The site on this copper-binding protein from Pseudomonadota posed a problem of mixed chemistry. Its loops and strands interspersed a few hydrophobic side chains among threonines, glycines, aspartates and arginines. A binder had to cover the scattered nonpolar surface while compensating any polar groups that it shielded from water.

Target sequence: MRIALTVAIFALALPAYAAGHAVQIKGMKFNPAKLNVAAGDTITFTNGDSRRHTATALDGSFDTGRLASGKNATVRIVTAGRHDFKCMIHPSMKGTVTAK

The starting binder was a nanobody (VHH): QVQLVESGGALVQPGGSLRLSCAASGFTFSSYNDRWYRQAPGKEREWVAGILRRYGYKKYEDSVKGRFTISRDDARNTVYLQMNSLKPEDTAVYYCAKIFFDGGSNVGDYWGQGTQVTVSS

Co-folded model of the target and the binder:
């Protein structure tokens, strides 16, 4: 008799909703420059300047690449922790994403 | 299938040097960044160094600046971590990692199995 009564109670965890965040690039600045997000959230960077910009995490965890005027890109924040980022074309443009 | 293999971990005395290697194979993506992490006993894994491949930009965690140098050999598909002036606090398992991108988003993190570095008198 091969009765192995394994009753695994699966708590079906509903998928946590990933939030979408927005950052406007205008006036050679990220607006907002500081964000608090959850791991798994997305950020959409929109370039409102006439110049090209990037939003590039210095730890390598995200990079919009070069955004021409009016273009946007969405990045997903996978790793928890502090992610300092900047424009790689204009190094004075800085920001921080903190993911928990 | 992406494979990362670290080597070069050893037991060394304080003040000594080691060079870690991370040989990579099995990927067709051209958009990725290289990273080194370490994990000391009883601590969470921490980022140590990275290369932003698109820009050739290297960044280091503050406690290793001036002592550690990250580099890569594209022909051998290998990333290195040169560690000089080693301290007991550098004792950890060291992991290399690659983060792959599609359209600016991370689509996969790949990790090696780690190599042990022990700095002890």
């Amino acid at each position: 008799m091969r009765i192995a009564l394994t009753v695994a109670i699966f708590a079906l965890a509903l998928p946590a909703y990933a939030a979408g965040h927005a950052v406007q690039i205008k006036g050679m600045k990220f607006n907002p420059a500081k964000l608090n997000v959850a791991a798994g959230d997305t950020i959409t960077f929109t370039n409102g300047d006439s110049r090209r910009h990037t939003a590039t995490a210095l730890d390598g965890s995200f990079d919009t690449g070069r955004l021409a005027s009016g273009k946007n890109a969405t990045v997903r924040i996978v790793t928890a922790g502090r992610h300092d980022f900047k424009c790689m074309i204009h190094p004075s443009m800085k920001g921080t994403v903190t993911a928990k | 299938q992406v494979q990362l293999v670290e080597s070069g971990g050893a037991l060394v005395q304080p003040g000594g040097s080691l060079r870690l290697s991370c040989a990579a194979s099995g990927f067709t993506f051209s958009s990725y960044n290289d990273r080194w992490y370490r994990q000391a006993p009883g601590k969470e894994r921490e980022w140590v160094a990275g290369i932003l491949r698109r820009y050739g930009y290297k960044k280091y965690e503050d406690s290793v600046k001036g002592r550690f140098t990250i580099s890569r050999d594209d022909a051998r598909n290998t990333v290195y971590l040169q560690m000089n002036s080693l301290k007991p606090e550098d004792t950890a398992v060291y992991y290399c990692a690659k983060i792959f991108f599609d359209g600016g988003s991370n689509v996969g993190d790949y990790w090696g199995q780690g190599t042990q570095v022990t700095v002890s008198s």

Every structure and binding outcome here came from computation, not experiment. Residues are numbered sequentially along each chain, without an antibody numbering scheme. Target residues are labelled as such, and all others belong to the binder.

At the start, Asn33 and Arg35 in CDR1 hydrogen-bonded to the backbone of target Gly60 and Asp59, respectively. In CDR2, Leu52, Tyr55, Tyr57 and Lys59 gathered around target Leu58 and Met88, while Arg54 formed a salt bridge with target Asp63. CDR3 contributed Phe101 and Asn106. Each mutant was built on and compared with the baseline, the best design up to that point.

## Mutant 1: positions 100, 102 and 106

F100P/D102G/N106L raised predicted affinity and became the baseline. Asn106 had rested against target Val78, whereas Leu106 lay on the strand at target Val75 and Arg76. Gly102 grazed target Thr64, and position 100 stayed without a steady contact.

The binder also shifted. Asn33 gained a hydrogen bond to target Asp63 and Arg35 settled against target Gly60 and Ser61, while Arg54 lost its salt bridge and Tyr55 its hydrogen bonds. Proline restricts a backbone and glycine frees it, so a reshaped CDR3 may have driven the move, but no single swap could be credited.

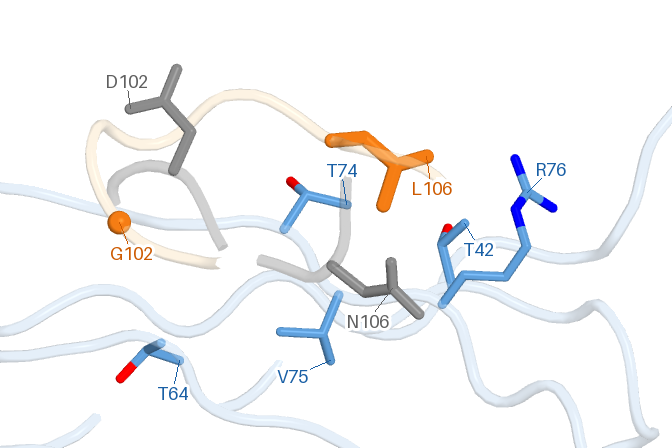
Overlay of N106L and D102G near target Thr64, Val75 and Arg76, with old side chains gray, new ones orange and target residues blue. Each close-up shows one of several predicted models, with close polar atoms joined by dashes; the text follows the consensus of the predictions, so the two can differ.

## Mutant 2: position 103

G103N left predicted affinity about level, and the baseline stood. Gly103 in CDR3 had no steady partner, and asparagine only brushed target Arg66 and Leu67. The new amide probably remained mostly in water, where it would add little and cost little.

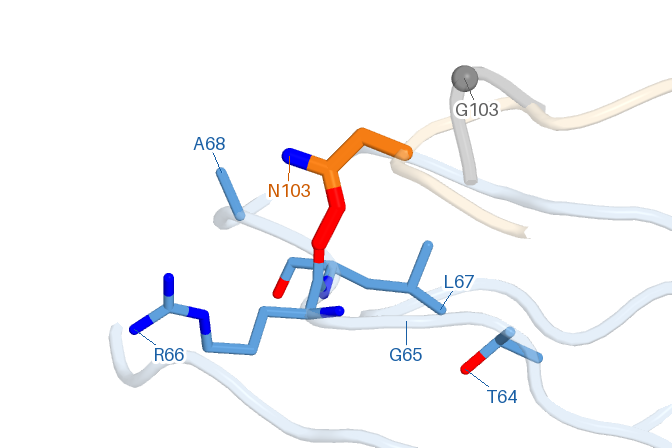
G103N with target Gly65, Arg66 and Leu67.

## Mutant 3: positions 35 and 55

R35N/Y55M was strongly disfavored by the calculation and was dropped. Arg35 had covered target Gly60 and Ser61, and Tyr55 had leaned on target Met88. The mutant could not be placed reliably, so its contacts were unknown. Asparagine lacks arginine's reach and methionine lacks tyrosine's flat ring, and either loss could have mattered.

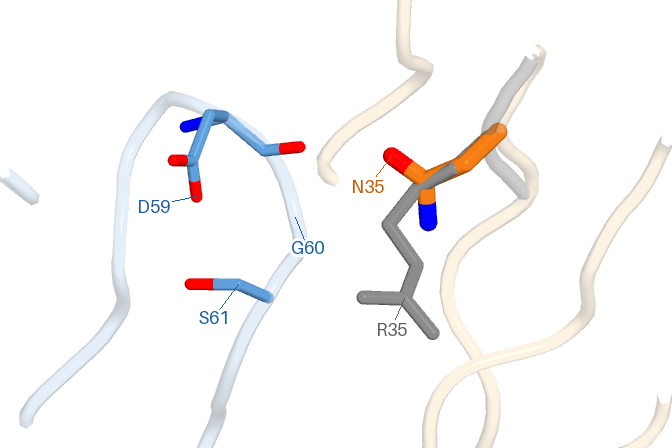
Overlay of R35N beside target Asp59, Gly60 and Ser61.

## Mutant 4: positions 50 and 106

G50H/L106Y underperformed in silico and was not kept. Gly50 in CDR2 had scarcely reached target Asp59. Histidine pressed against that residue and hydrogen-bonded to the backbone of target Leu58, but Tyr106 lost leucine's hold on target Val75 and Arg76.

The pose moved, restoring the starting backbone bonds of Asn33 and Arg35 and the Arg54 salt bridge, and removing the CDR1 contacts gained in mutant 1. The added polar bonds apparently did not repay what was lost.

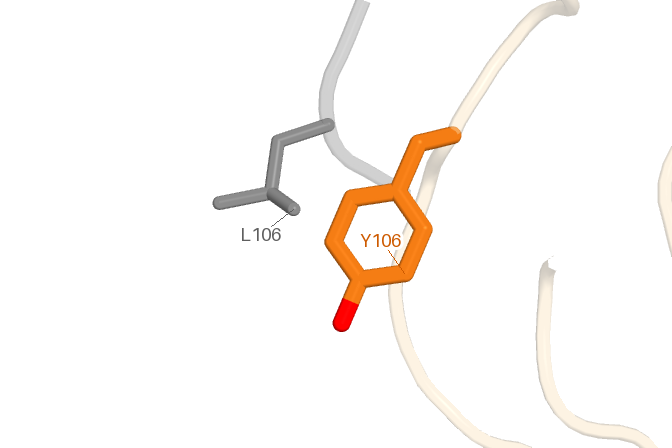
Overlay of L106Y, with no target residue close enough to be drawn.

## Mutant 5: position 52

With L52F, the design was far less likely to bind, by the model, so leucine stayed. Leu52 had nestled among target Thr56, Leu58 and Met88, and no dependable pose emerged with phenylalanine. Both side chains are hydrophobic, which suggested a problem of shape: the larger, rigid ring probably did not fit the space that leucine filled.

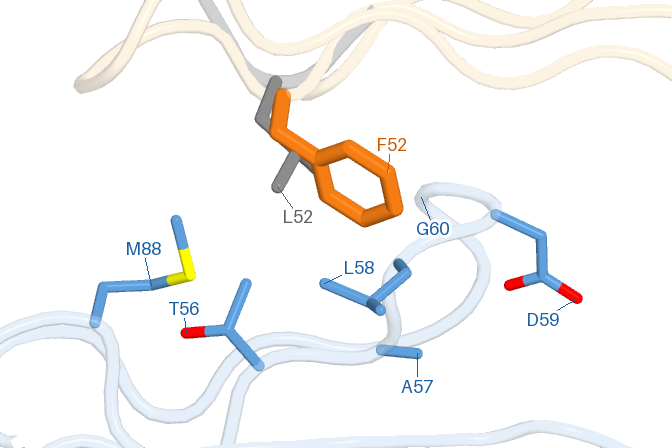
Overlay of L52F among target Thr56, Leu58 and Met88.

## Mutant 6: positions 50, 101 and 106

G50Y/F101L/L106P lowered predicted affinity and was set aside. Tyr50 lay against target Leu58 and hydrogen-bonded to its backbone. In CDR3, Leu101 met target Phe62 where the ring had covered target Asp63 and Gly65, and Pro106 kept only a glancing contact with target Arg76.

The binder shifted and regained the same starting bonds as in mutant 4. Both mutants paired a ring at position 50 with a swap at 106, so these effects could not be separated.

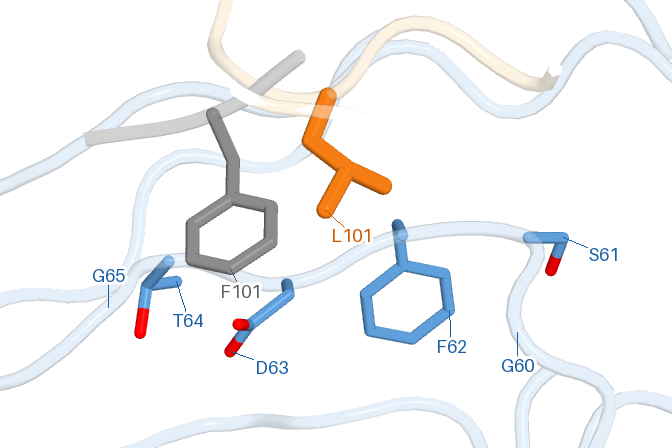
F101L with target Phe62, Asp63 and Gly65.

## Mutant 7: position 109

D109M was computed to be unfavorable, and aspartate was retained. Locally the CDR3 swap looked reasonable, since methionine made hydrophobic contact with target Val78, which Asp109 had only skimmed. Elsewhere, Asn33 exchanged its bond to target Asp63 for one to the backbone of target Gly60, Arg35 bonded to the backbone of target Asp59, and Phe101 left target Gly65. These rearrangements may have outweighed both the new packing and the end of a close approach between Arg54 and target Arg66.

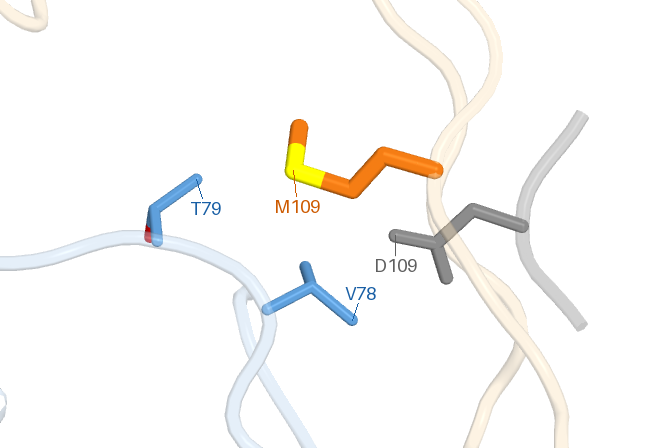
D109M beside target Val78 and Thr79.

## Mutant 8: positions 54 and 107

R54K/V107I outperformed the baseline in silico, and both swaps were carried forward. Arg54 had been pressed against target Arg66, positive charge against positive charge. Lys54 remained nearby but no longer lay against it, which may have eased the repulsion.

Neither valine nor isoleucine at CDR3 position 107 touched the target steadily, although neighboring Leu106 extended its contact to target Thr74. Either swap could have supplied the gain.

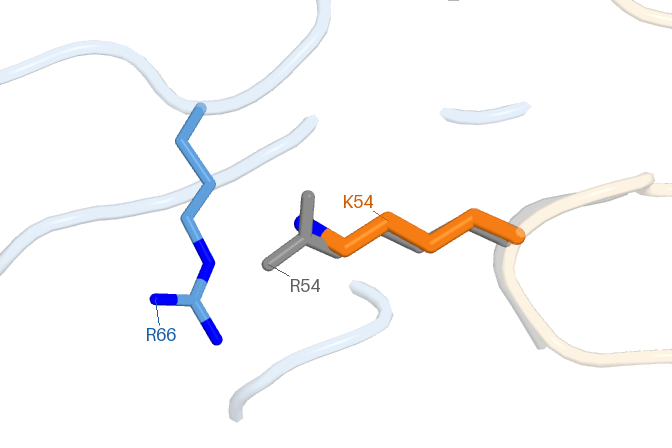
R54K next to target Arg66.

## Mutant 9: positions 33, 101 and 105

For N33F/F101Y/S105T, predicted affinity fell sharply, and the baseline held. No trustworthy pose was found. Phenylalanine could not have supplied the side-chain hydrogen bond from Asn33 to target Asp63, making it a plausible cause. However, Tyr101 also added a hydroxyl to the ring that had covered target Asp63 and Gly65, and Thr105 added a branch near target Thr74.

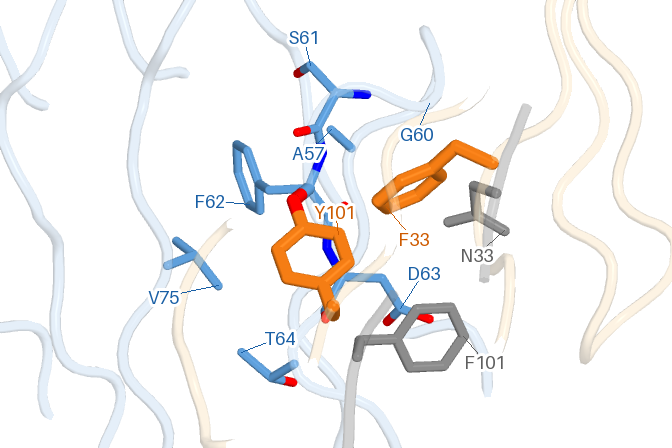
N33F and F101Y with target Gly60, Phe62 and Asp63.

## Mutant 10: positions 52, 55 and 102

L52H/Y55F/G102K was computed to be highly unfavorable and was discarded. The model gave it no settled placement. Histidine brought polarity to the largely nonpolar contact of Leu52 with target Thr56, Leu58 and Met88. Phe55 lacked the tyrosine hydroxyl, and Lys102 replaced a flexible glycine near target Thr64 with a long, charged side chain. Any of these might have contributed.

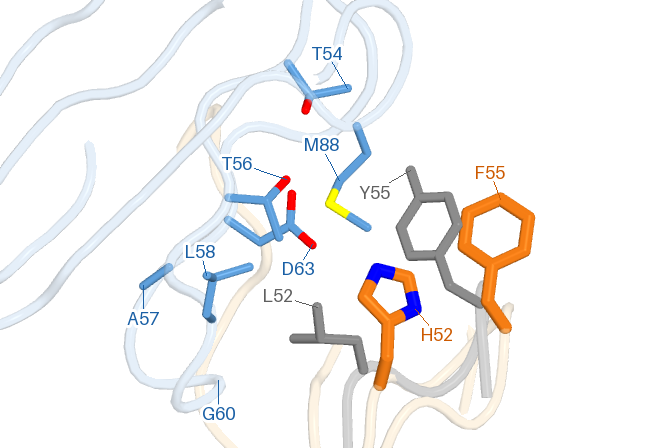
Overlay of L52H and Y55F near target Thr56, Leu58 and Met88.

## Mutant 11: positions 55, 104 and 106

Y55R/G104A/L106N underperformed by a wide margin in silico and went no further. In the baseline, Tyr55 touched target Met88, Gly104 shared a backbone-to-backbone hydrogen bond with target Thr74, and Leu106 spanned target Thr74 to Arg76. The mutant's pose was uncertain, perhaps because the swaps disturbed the CDR2 patch and the strand contact together.

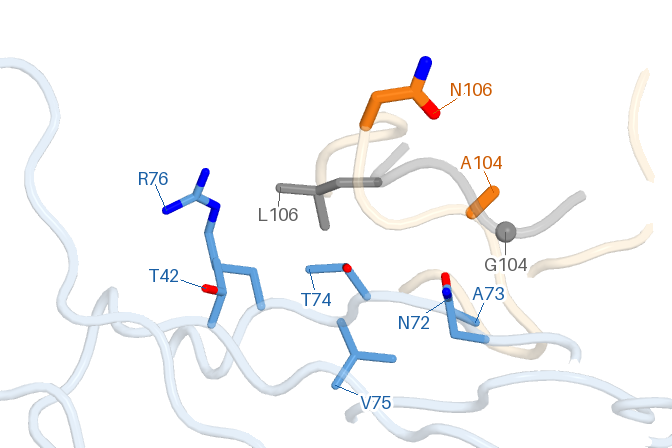
Overlay of L106N and G104A along target Thr74, Val75 and Arg76.

## Mutant 12: position 99

I99V was favored by the calculation and became the baseline. Ile99 in CDR3 had lightly touched target Gly60, Ser61 and Phe62, and valine, one carbon smaller, brushed only the glycine and serine. Meanwhile, Asp109 came to rest on target Val78. Trimming the side chain may have let the loop seat better, though the faint contacts at position 99 did not themselves explain the gain.

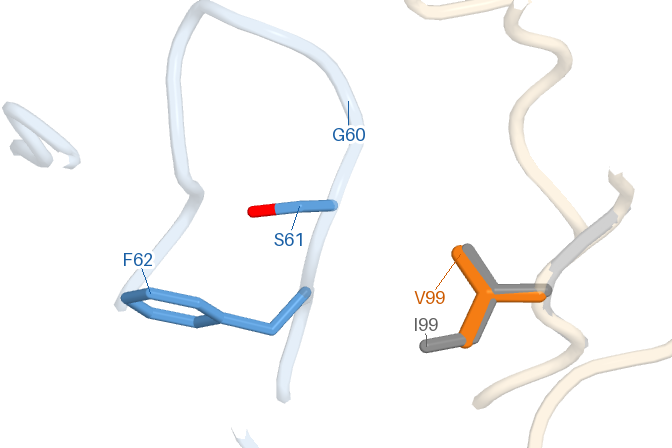
I99V with target Gly60, Ser61 and Phe62.

## Mutant 13: positions 35 and 57

R35T/Y57I caused a large fall in predicted affinity, and neither swap was kept. Thr35 still touched target Gly60, but it lost the hydrogen bond that arginine by then made to that backbone, along with the contact to target Ser61. Tyr57 had lain on target Leu58, whereas isoleucine merely grazed target Met88. Leu52 also lost its contact with that methionine. Coverage thus thinned in both CDR1 and CDR2, a likely reason for the size of the fall.

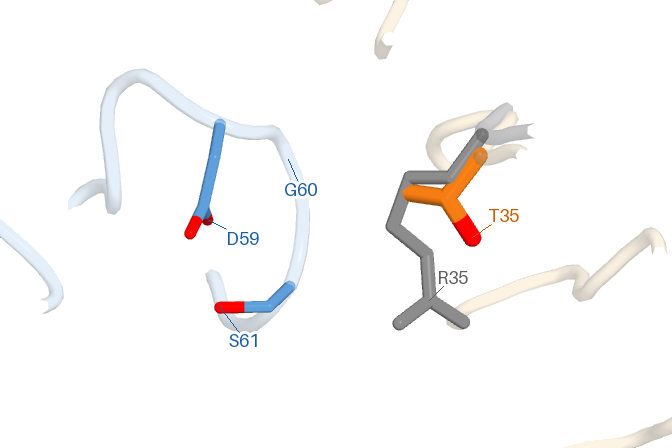
R35T beside target Asp59, Gly60 and Ser61.

## Mutant 14: position 31

S31N made the design less likely to bind, by the model, and serine stayed. Neither residue at this CDR1 position had a steady target contact, so there was no direct explanation. Arg35 did lose its hydrogen bond to the backbone of target Gly60, which suggested an effect passed along the loop.

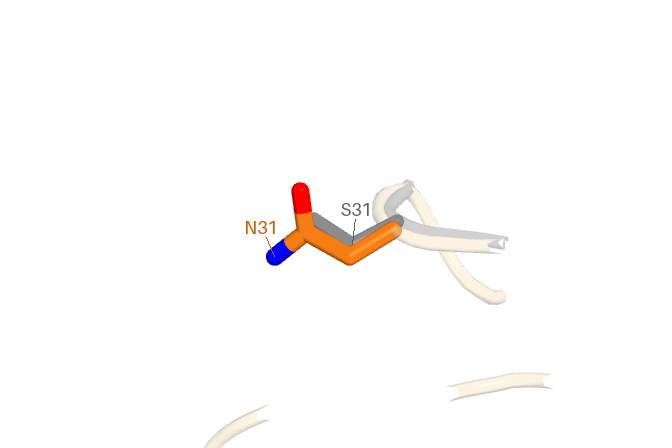
Overlay of S31N, with no target residue close enough to be drawn.

## Mutant 15: positions 35, 57 and 109

R35S/Y57H/D109E was heavily disfavored by the calculation and left the baseline unchanged. No reliable complex was predicted. Serine was probably too short to replace Arg35 across target Gly60 and Ser61, and histidine offered target Leu58 a smaller, more polar ring. Glu109 kept the charge but lengthened the side chain beside target Val78. The result echoed mutant 13, again without separating positions 35 and 57.

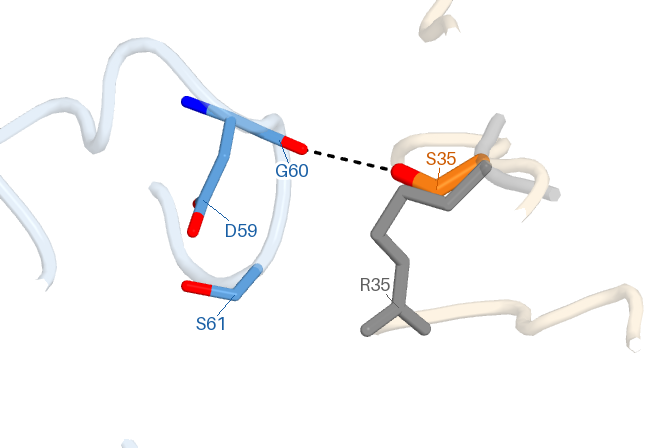
R35S beside target Asp59, Gly60 and Ser61.

## Mutant 16: position 104

With G104S, predicted affinity dropped steeply, so glycine was retained. Gly104 had hydrogen-bonded through its backbone to that of target Thr74, and the serine mutant had no well-defined pose. Serine has the same backbone bonding groups, so the likely difficulty was a lack of room for a side chain, or a backbone turn that only glycine adopts easily.

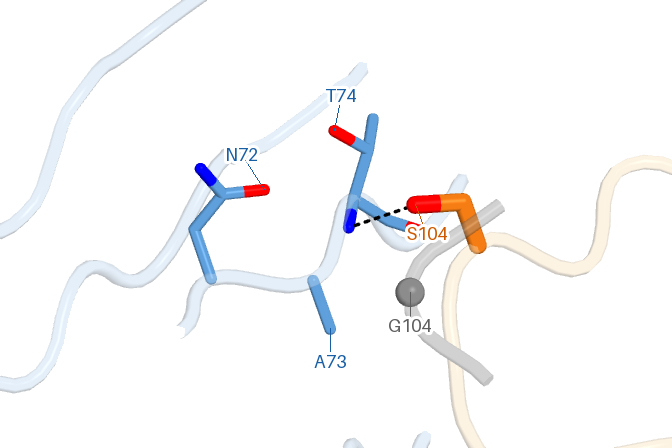
G104S with target Asn72, Ala73 and Thr74.

## Mutant 17: positions 104 and 106

G104M/L106M was much less likely to bind, by the model, and was rejected. Its placement against the strand at target Thr74 to Arg76 could not be established. Methionine preserved hydrophobic character at position 106 but put a long side chain at 104. Given the serine result, losing the glycine may have been enough to explain the outcome.

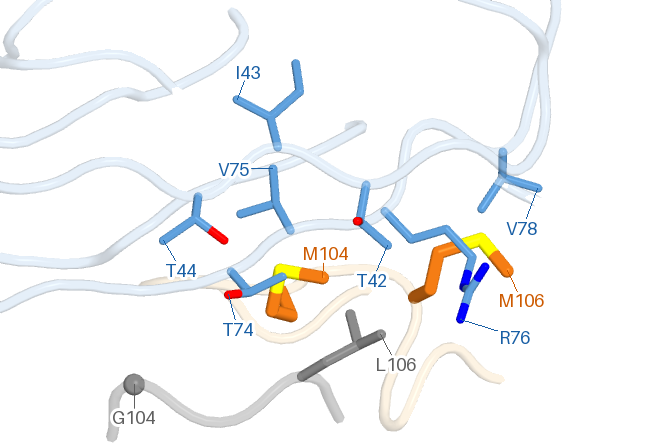
Overlay of L106M and G104M near target Thr74, Val75 and Arg76.

## Mutant 18: positions 55 and 99

Y55F/V99S was computed to be very unfavorable and was not adopted. It yielded no credible pose. Phe55 kept the ring that had met target Met88 but lacked the hydroxyl, while Ser99 made a nonpolar position near target Gly60 and Ser61 polar. The baseline contacts did not explain so large an effect, and either residue may have helped support the binder's own loops.

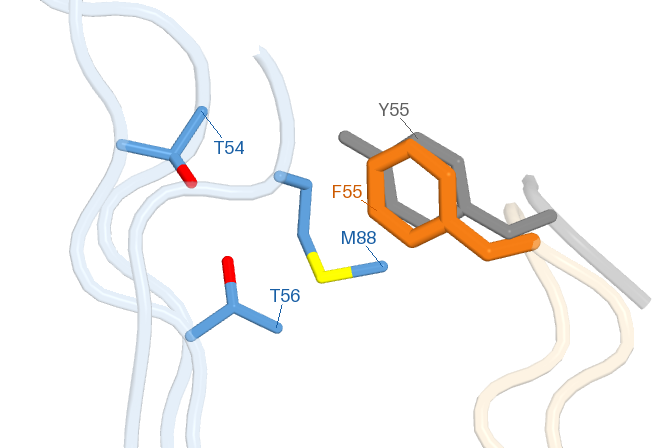
Y55F with target Thr54, Thr56 and Met88.

## Mutant 19: position 106

L106Q performed about the same in silico, and leucine remained in the baseline. Glutamine only skimmed target Thr74 and Arg76, where leucine had rested on both and on target Val75. Close hydrophobic packing here therefore seemed dispensable, which cautioned against crediting Leu106 alone for the gain in mutant 1.

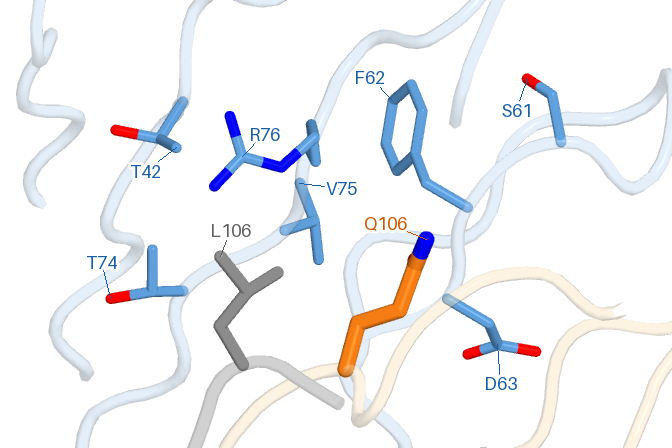
L106Q along target Thr74, Val75 and Arg76.

## The resulting design

The best design overall was mutant 12, which carried R54K/I99V/F100P/D102G/N106L/V107I: QVQLVESGGALVQPGGSLRLSCAASGFTFSSYNDRWYRQAPGKEREWVAGILRKYGYKKYEDSVKGRFTISRDDARNTVYLQMNSLKPEDTAVYYCAKVPFGGGSLIGDYWGQGTQVTVSS

Its predicted affinity was far above that of the start, and its interface was modelled with confidence. Framework residues also took part: Trp47 lay against target Asp59 and hydrogen-bonded to its backbone, Tyr37 met target Thr79, and Trp111 covered target Val78 and Thr79.

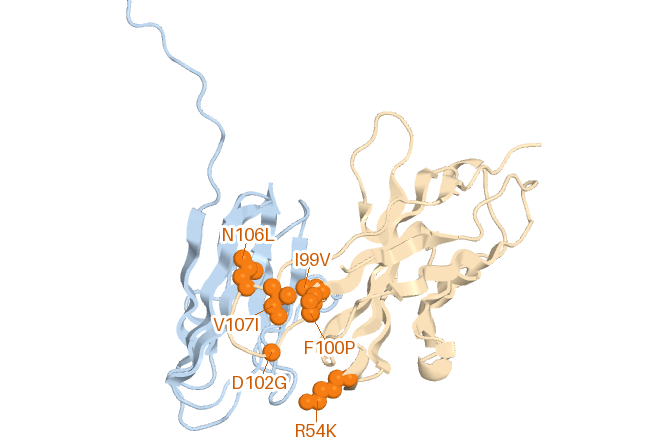
The whole final complex, with the target pale blue, the binder pale orange and side chains that differ from the start as orange spheres.

## What the target wanted

The predictions favored a closely fitted cover over target Thr56, Leu58 and Met88, with a medium-sized aliphatic Leu52 flanked by the rings of Tyr55 and Tyr57 and by Lys59. Along the target loop from Asp59 to Gly65, they favored a small hydrogen-bonding Asn33, a long Arg35 that reached the backbone, and aromatic Trp47 and Phe101. At the target strand, they favored Gly104, paired backbone to backbone with target Thr74. Single swaps supported Leu52 and Gly104 most clearly, while the other preferences rested on contacts or combined swaps.

Around this core, the calculation preferred valine to isoleucine at 99, aspartate to methionine at 109, and serine to asparagine at 31. Pro100, Gly102, Lys54 and Ile107 were favored only as parts of combinations. Position 106 accepted leucine or glutamine, and 103 accepted glycine or asparagine.

The predictions argued most firmly against a side chain at 104 and a bulky ring at 52. With less certainty, they argued against shortening Arg35, placing a ring at 50, or pressing a positive charge onto target Arg66. Several disfavored mutants gained a contact at the swapped position, so a local gain had to be weighed against changes across the rest of the modelled interface.